# Recognition of a lipoyl synthase domain by a minibinder

The target was the radical SAM core domain of mitochondrial lipoyl synthase from Zygosaccharomyces rouxii: GNDKSKATATIMLLGDTCTRGCRFCSVKTNRKPGAPDPMEPENTAEAISRWGLGYVVLTTVDRDDLIDGGSHHLAETVRKIKQKAPNTLVETLAGDFRGDFQAVDVMAQSGLDVYAHNLETVESLTPHVRDRRATYRQSLNVLKRAKQTVPTLVTKTSLMLGLGETHEEVIQTLRDLREIKCDVVTFGQYMRPTKRHMKVVEYVTPEKFEFWKEQALEMGFL

The starting minibinder had 92 residues: MRLLREEREGNVTERVFEDEDGEVFVIIIRRPSEGLVIIEIIVPATFDFRKKLDLEDELVEMYPDYEPIEYVLRNFWYGGELYYELEVYLRR

Backbone model:
């Protein structure tokens, strides 16, 4: 059957606060995420095994409240998935761990198949698009470190187009990514999350996306 | 299990249940377009996770003309308690 080859899974680990739960409303609330659930790695692996999927993406919010950024919890989750579903390829999509290379190393050495961290945009636009602590160079350094630690690891990033970046700026970004041996880059259309975020400068045509795909392939991306 | 509350608004139906152990959980069915059904299950982390997966399977079987195309698993904190949310996107 072809059905499972089309199905995807998105797993968000380490939780966040939720507005939906307001229906059970209690006057007493803890507005900060609690400690990681020690059963989450096992529960996640069980779900993935039962679903029988060949590829899964584990993601998380930034957990600056945790000393290790959640890296050990995520790594344990990867290990549990590999135990219960050894044929499932695992990608992790995580933040920059505040540049903590020990956290990056823990993740890179977990047995995961793809280490993903999104650069999002070109260097000049990064201060306007991303949190001030999430710099362009820090994101590159995280991807670089993961590859240095496990040279066979696939590293992956994503770029959002339509923010006003120039052609030359995108080319330079792709060069920077190849210099650090990043293997995969994907391109998406920037969509404004809220009125406080940058406006969409361009709705990029399918032809322009194909152009960037071809450029990336010529530069050695997979 | 017994139904405690049901609310319908447009293409969304929310049902709140109590299981035999007294644990409360929520099932939400969304129909944002023809041919798409989204099943959401929200349970406390203390709820038996295997039962959560069994419930998901049962709900999917109620839509035999549909096929799963996406699964989402997450957790979240609310009121000092941890909850798991499972989502299944079904398309025909």
């Amino acid at each position: 059957g072809n059905d499972k080859s089309k199905a995807t899974a998105t797993i968000m680990l380490l939780g966040d606060t939720c507005t939906r739960g307001c229906r059970f409303c209690s006057v007493k609330t803890n507005r900060k995420p609690g400690a990681p659930d020690p059963m989450e790695p096992e529960n996640t692996a069980e779900a993935i095994s039962r679903w029988g999927l060949g590829y899964v993406v584990l993601t998380t919010v930034d957990r600056d409240d945790l000393i290790d950024g959640g890296s050990h919890h995520l790594a344990e989750t990867v290990r549990k998935i590999k135990q219960k579903a050894p044929n499932t390829l695992v990608e992790t999509l995580a933040g920059d761990f505040r540049g903590d290379f020990q956290a990056v190393d823990v993740m890179a050495q977990s047995g995961l198949d793809v280490y993903a961290h999104n650069l999002e945009t070109v260097e000049s636009l990064t201060p306007h698009v991303r949190d001030r602590r999430a710099t362009y160079r820090q994101s590159l350094n995280v991807l670089k470190r993961a590859k240095q630690t496990v040279p066979t690891l696939v590293t992956k990033t994503s770029l959002m187009l339509g923010l006003g970046e120039t052609h030359e700026e995108v080319i330079q970004t792709l060069r920077d990514l190849r210099e650090i041996k990043c293997d995969v880059v994907t391109f998406g259309q920037y969509m404004r999350p809220t009125k406080r975020h940058m406006k969409v400068v361009e709705y990029v045509t399918p032809e322009k996306f194909e152009f960037w795909k071809e450029q990336a392939l010529e530069m050695g991306f997979l | 299990m017994r139904l405690l509350r049901e609310e319908r608004e447009g293409n969304v139906t929310e049902r709140v249940f109590e299981d035999e152990d007294g644990e409360v959980f929520v099932i939400i069915i969304r129909r944002p377009s023809e041919g798409l059904v989204i099943i959401e299950i929200i349970v406390p982390a203390t709820f038996d996770f295997r039962k959560k997966l069994d419930l998901e399977d049962e709900l999917v079987e109620m839509y035999p003309d549909y096929e799963p195309i996406e699964y989402v698993l997450r957790n979240f904190w609310y009121g000092g308690e941890l909850y798991y949310e499972l989502e299944v996107y079904l398309r025909r």

At the site, binder strand 5 paired with the target strand spanning Thr8 to Met12, then ran beside target loops containing Cys18 and Pro33. Binder helix 1 lay against the target helix bearing Asn43, Ala47, Arg50 and Trp51.

All structures and effects were computed, not measured, with each effect resting on a structure prediction model's interface score. Each design was built on and compared with the best so far, called the baseline.

## p.Glu23Ile/p.Asn75Thr

Predicted affinity rose with p.Glu23Ile/p.Asn75Thr, and this design became the baseline. On binder strand 5, Thr75 kept asparagine's hydrogen bonds to target Gly15 and Glu40, while adding packing against that glutamate and a backbone hydrogen bond with target Met12. Threonine's preference for strands may have helped the pairing. Binder position 23 made no stable contact in either form, but neither edit was tested alone.

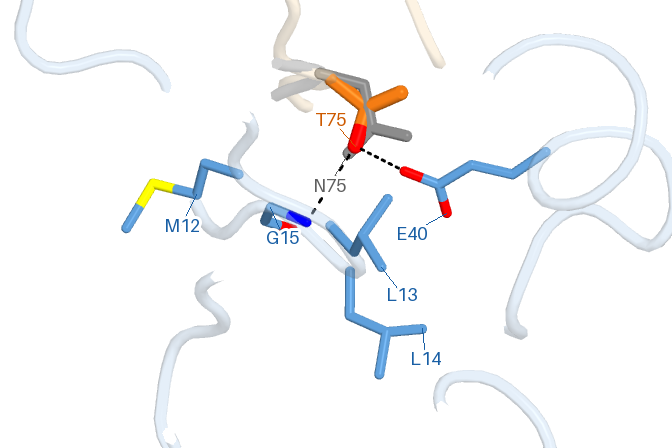
The p.Asn75Thr edit, old side chain gray and new orange, with target Met12, Gly15 and Glu40 in blue. Each close-up shows one of several predicted models, with close polar atoms joined by dashes; only those that persist from model to model count as bonds in the text.

## p.Ile42Thr/p.Glu85Val

The p.Ile42Thr/p.Glu85Val design scored about level with the baseline and was set aside. Binder strand 4 lost the packing of Ile42 against target Phe24, and strand 6 lost the salt bridge from Glu85 to target Arg20. Both contacts appeared dispensable.

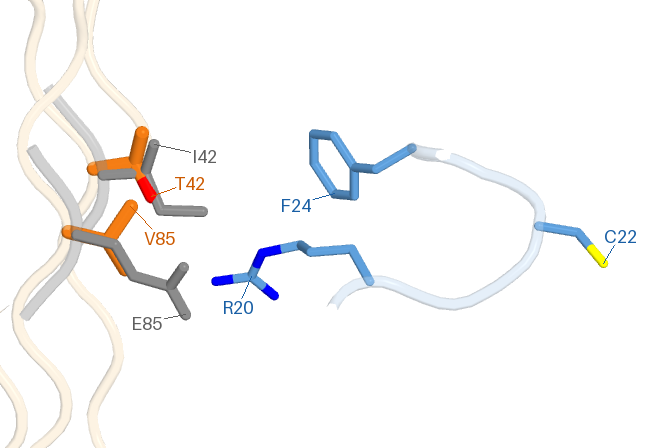
The p.Ile42Thr/p.Glu85Val edits with target Arg20, Cys22 and Phe24.

## p.Phe25Leu/p.Tyr78Asp

The predicted effect of p.Phe25Leu/p.Tyr78Asp was positive, and both edits were carried forward. On binder strand 5, Tyr78 had rested against target Phe24, whereas the smaller Asp78 met target Cys18. Binder position 25, on strand 3, had no persistent contact before or after. These contacts did not readily explain the gain.

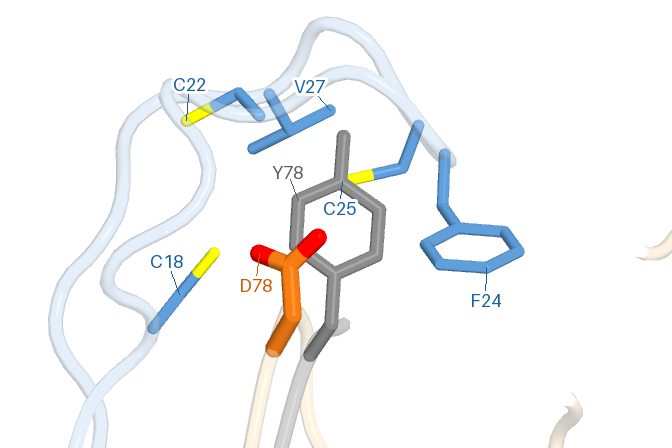
The p.Tyr78Asp edit with target Cys18 and Phe24.

## p.Trp77Val/p.Asp78Ile/p.Glu85Tyr

The p.Trp77Val/p.Asp78Ile/p.Glu85Tyr design was inferior by the score and was dropped. Binder Trp77, on strand 5, had covered target Pro33 and Gly34; valine touched target Asn30 instead. Binder Ile78 shifted to target Phe24 and Cys25, and binder Tyr85 replaced a salt bridge to target Arg20 with packing. Removing the broad indole ring was a plausible, unisolated cause.

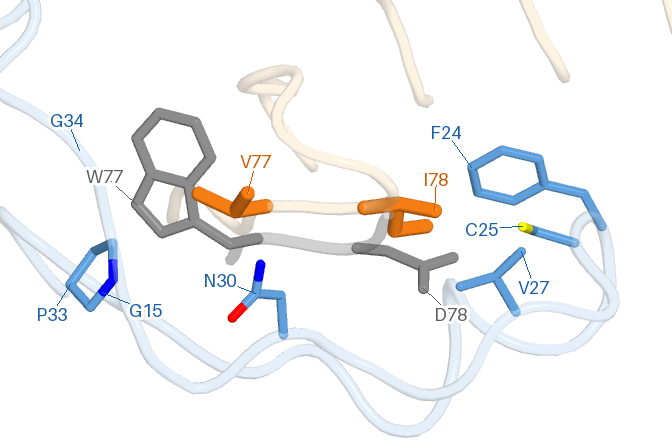
The p.Trp77Val/p.Asp78Ile edits with target Phe24, Asn30, Pro33 and Gly34.

## p.Glu56Gln/p.Val72Ile

Predicted affinity hardly moved with p.Glu56Gln/p.Val72Ile, so the baseline stood. In binder helix 1, Gln56 preserved the hydrogen bond to target Trp51, suggesting that no charge was needed there. On binder strand 5, position 72 only grazed target Thr10 with either side chain.

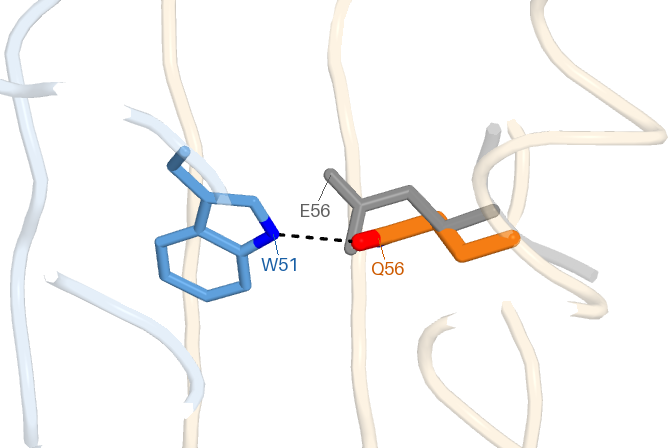
The p.Glu56Gln edit with target Trp51.

## p.Glu14Tyr/p.Phe49Thr/p.Phe76Leu

With p.Glu14Tyr/p.Phe49Thr/p.Phe76Leu, the design scored below the baseline and was discarded. In binder helix 1, Thr49 gained a hydrogen bond to target Asn43 but lacked phenylalanine's contact with target Ala47. Binder position 14, on strand 2, lost its salt bridge to target Arg23, and position 76, on strand 5, left target Cys18. The new bond apparently could not offset these combined losses.

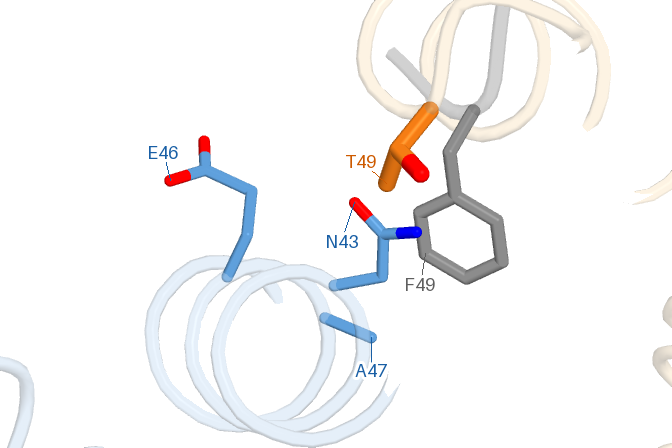
The p.Phe49Thr edit with target Asn43, Glu46 and Ala47.

## p.Glu7Gln/p.Leu53Tyr

Predicted affinity fell sharply with p.Glu7Gln/p.Leu53Tyr, which was not kept. Binder Leu53, in helix 1, had nestled among target Glu46, Ala47 and Arg50. Tyrosine retained those neighbors and added hydrogen bonds, but binder Leu73 lost contact with target Ile11. Since binder position 7 had no steady partner, the likelier cause was a ring too bulky for the space between the helices.

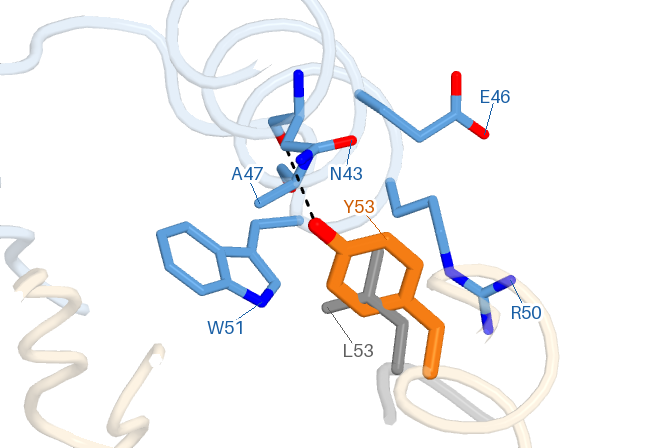
The p.Leu53Tyr edit with target Asn43, Glu46, Ala47 and Arg50.

## p.Glu40Asp/p.Glu56Gln/p.Asp78His

The predicted effect of p.Glu40Asp/p.Glu56Gln/p.Asp78His was roughly neutral, leaving the baseline in place. On binder strand 4, the shorter Asp40 still formed a salt bridge with target Arg20, and binder Gln56 again bonded to target Trp51. Binder His78 touched target Cys18 and Phe24, so an acid seemed unnecessary at that position.

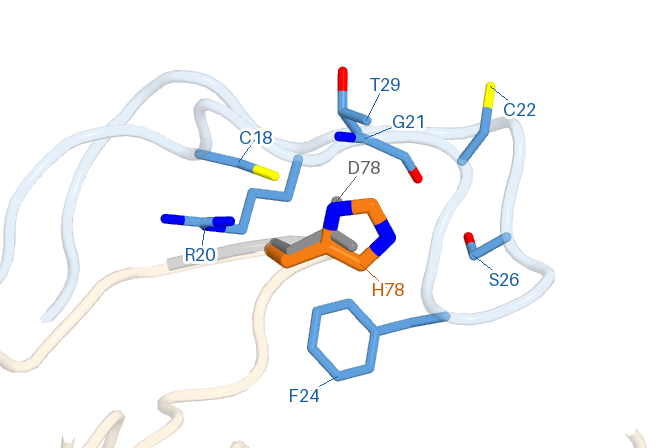
The p.Asp78His edit with target Cys18, Arg20 and Phe24.

## p.Glu14Trp/p.Asp54Trp/p.Asp78Phe

The p.Glu14Trp/p.Asp54Trp/p.Asp78Phe design scored far below the baseline and was dropped. The binder lost salt bridges from Glu14 to target Arg23 and from Asp54, in helix 1, to target Arg50. Binder Phe78 left target Cys18 and found no stable partner. The aromatics seemed to sacrifice charge pairing for almost no packing.

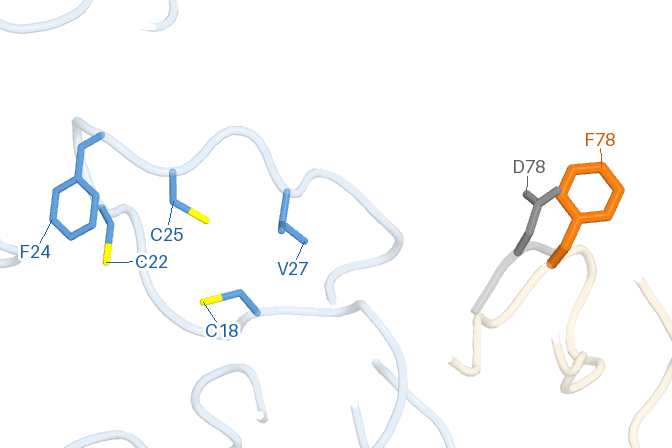
The p.Asp78Phe edit with target Cys18, Phe24 and Cys25.

## p.Arg74His/p.Tyr84His

Predicted affinity was much lower for p.Arg74His/p.Tyr84His, and the baseline held. On binder strand 5, His74 stayed against target Met12 but lost arginine's hydrogen bond to target Thr19. On binder strand 6, His84 kept a hydrogen bond to target Asp37 but lost tyrosine's bond to target Asn43 and its packing against target Glu40 and Asn43. Histidine may have been too short at either position or both.

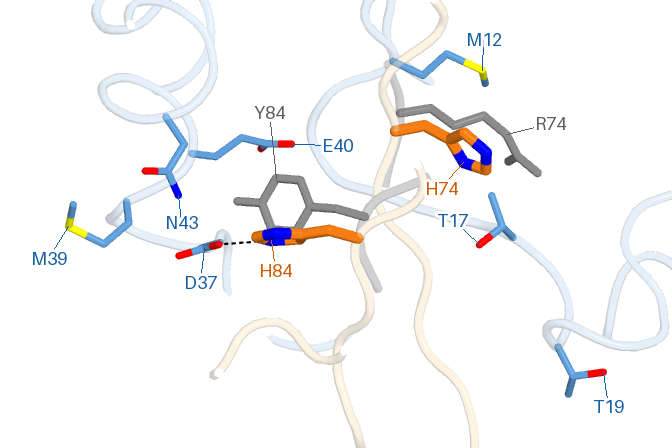
The p.Arg74His/p.Tyr84His edits with target Met12, Thr19, Asp37 and Asn43.

## p.Glu40Asp/p.Glu56Ser/p.Glu61Arg

The p.Glu40Asp/p.Glu56Ser/p.Glu61Arg design was superior by the score and became the baseline. Binder Asp40 gave up the salt bridge to target Arg20 and merely brushed target Arg23. In binder helix 1, Ser56 no longer reached target Trp51, while position 61 remained without a steady partner. The contacts left the improvement unexplained.

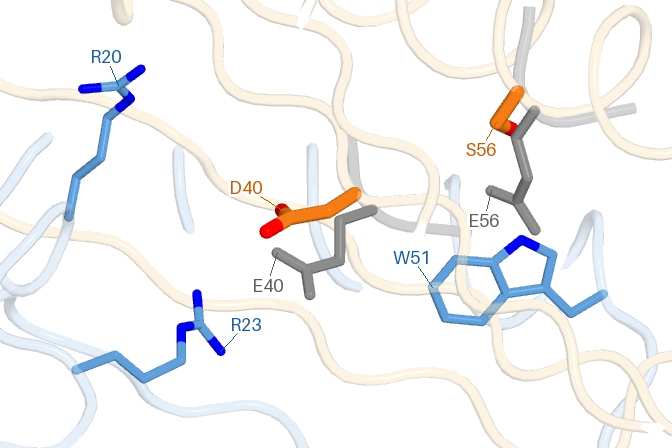
The p.Glu40Asp/p.Glu56Ser edits with target Arg20, Arg23 and Trp51.

## p.Arg50Met/p.Leu53His/p.Glu70Ile

A strongly negative predicted effect followed p.Arg50Met/p.Leu53His/p.Glu70Ile, which was discarded. In binder helix 1, Met50 removed a positive charge near target Arg50, but also the salt bridge to target Glu46. Binder His53 traded target Glu46 for Trp51, and position 70 on binder strand 5 stayed peripheral. As with tyrosine, a polar ring may have fitted poorly in leucine's place.

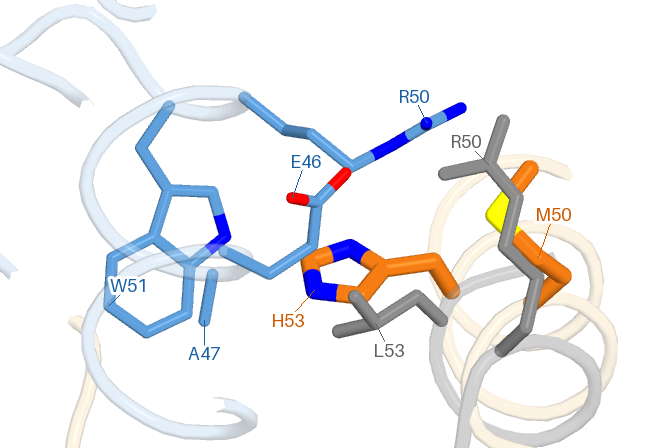
The p.Arg50Met/p.Leu53His edits with target Glu46, Ala47, Arg50 and Trp51.

## p.Ile42Glu/p.Tyr84Arg

The p.Ile42Glu/p.Tyr84Arg design was far inferior by the score and was not retained. Binder Arg84 formed a salt bridge with target Asp37 but abandoned target Glu40 and Asn43. Binder Glu42 lost isoleucine's packing, which in this baseline involved target Arg20, and binder Thr75 lost its backbone bond to target Met12. Together with the histidine variant, this suggested that position 84 needed to reach more than target Asp37.

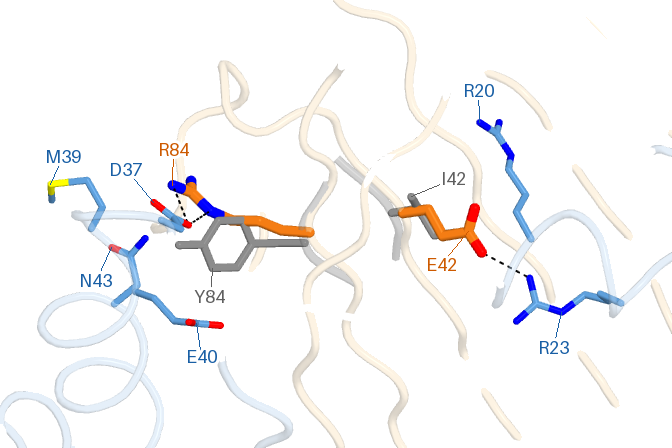
The p.Ile42Glu/p.Tyr84Arg edits with target Arg20, Asp37, Glu40 and Asn43.

## p.Asp54Tyr/p.Trp77His

With p.Asp54Tyr/p.Trp77His, predicted affinity fell steeply, and the baseline stayed. Binder Tyr54 could not maintain the salt bridge to target Arg50. Binder His77 touched target Gly34 but lost packing against target Gly15 and Pro33 and a backbone bond with target Asp16. Binder Thr75 also lost its pairing with target Met12. Either edit could have been responsible.

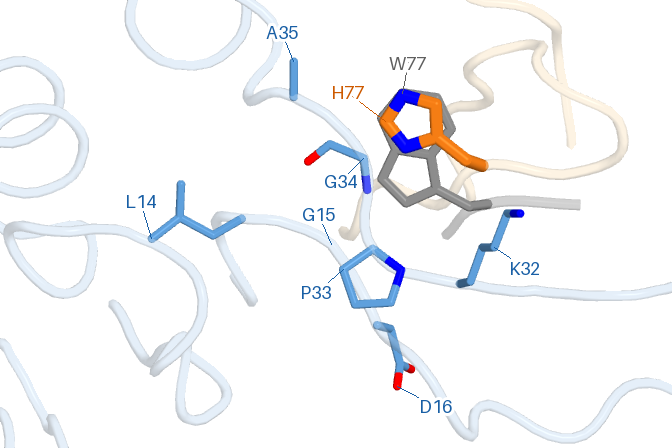
The p.Trp77His edit with target Gly15, Asp16, Pro33 and Gly34.

## p.Phe49Lys/p.Trp77Arg

The p.Phe49Lys/p.Trp77Arg design scored far below the baseline and was set aside. Binder Lys49 hydrogen-bonded to target Asn43, and binder Arg77 to the backbone of target Lys32 and Ala35, but the packing of both original rings disappeared. Flexible, charged side chains were apparently poor substitutes for flat surfaces, although the two effects were not separated.

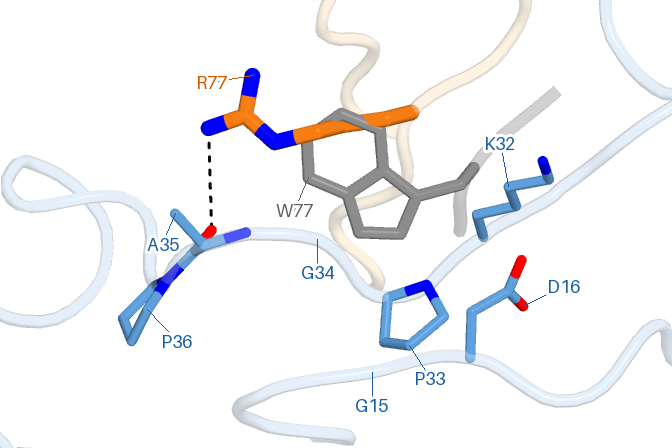
The p.Trp77Arg edit with target Lys32, Pro33, Gly34 and Ala35.

## p.Ile42Thr/p.Val72Leu/p.Trp77Tyr

Predicted affinity was essentially unchanged by p.Ile42Thr/p.Val72Leu/p.Trp77Tyr, which was not adopted. Binder Thr42 left target Arg20, and binder Leu72 settled against target Thr10. Unlike valine, histidine or arginine, binder Tyr77 still covered both target Pro33 and Gly34, and it hydrogen-bonded to that loop's backbone. A large aromatic ring thus seemed sufficient there.

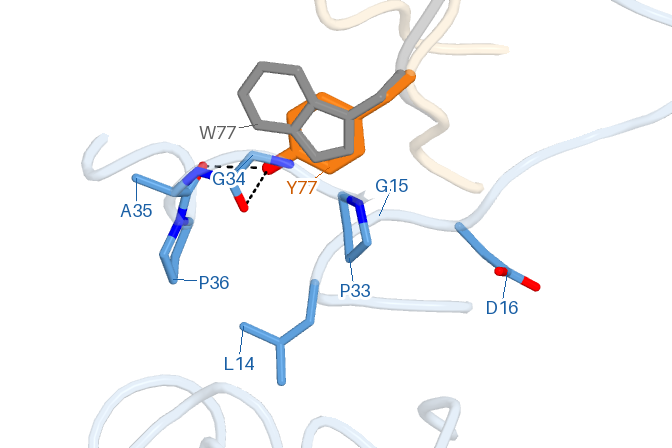
The p.Trp77Tyr edit with target Pro33, Gly34 and Ala35.

## The resulting design

The best design carried p.Glu23Ile/p.Phe25Leu/p.Glu40Asp/p.Glu56Ser/p.Glu61Arg/p.Asn75Thr/p.Tyr78Asp. It scored far above the start, and its interface was predicted with confidence.

Its sequence was: MRLLREEREGNVTERVFEDEDGIVLVIIIRRPSEGLVIIDIIVPATFDFRKKLDLSDELVRMYPDYEPIEYVLRTFWDGGELYYELEVYLRR

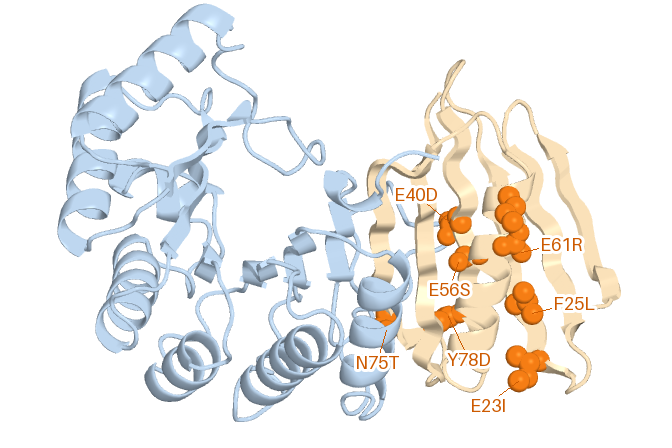
The whole final complex, with the target pale blue, the binder pale orange and side chains differing from the start as orange spheres.

## What the predictions favored

The favored interface rested on backbone pairing between binder Ile69, Tyr71, Leu73 and Thr75 and the target strand from Thr8 to Met12. Around it, the predictions favored a large aromatic at binder position 77, over target Pro33 and Gly34, and tyrosine at binder position 84, spanning target Asp37, Glu40 and Asn43. Against the target helix, they favored hydrophobic binder Phe49 and Leu53, with an acid at binder position 54 to meet target Arg50. Binder position 78 accepted aspartate or histidine beside target Cys18, while binder position 56 tolerated neutral polar residues, and individual salt bridges to target Arg20 appeared optional.

Because edits always came in groups, these preferences remained inferences. On the binder, the predictions argued against polar rings at position 53, aromatics at 54, threonine or lysine at 49, small or charged residues at 77, and histidine or arginine at 84. New hydrogen bonds and salt bridges seldom appeared to repay the loss of well-fitted packing.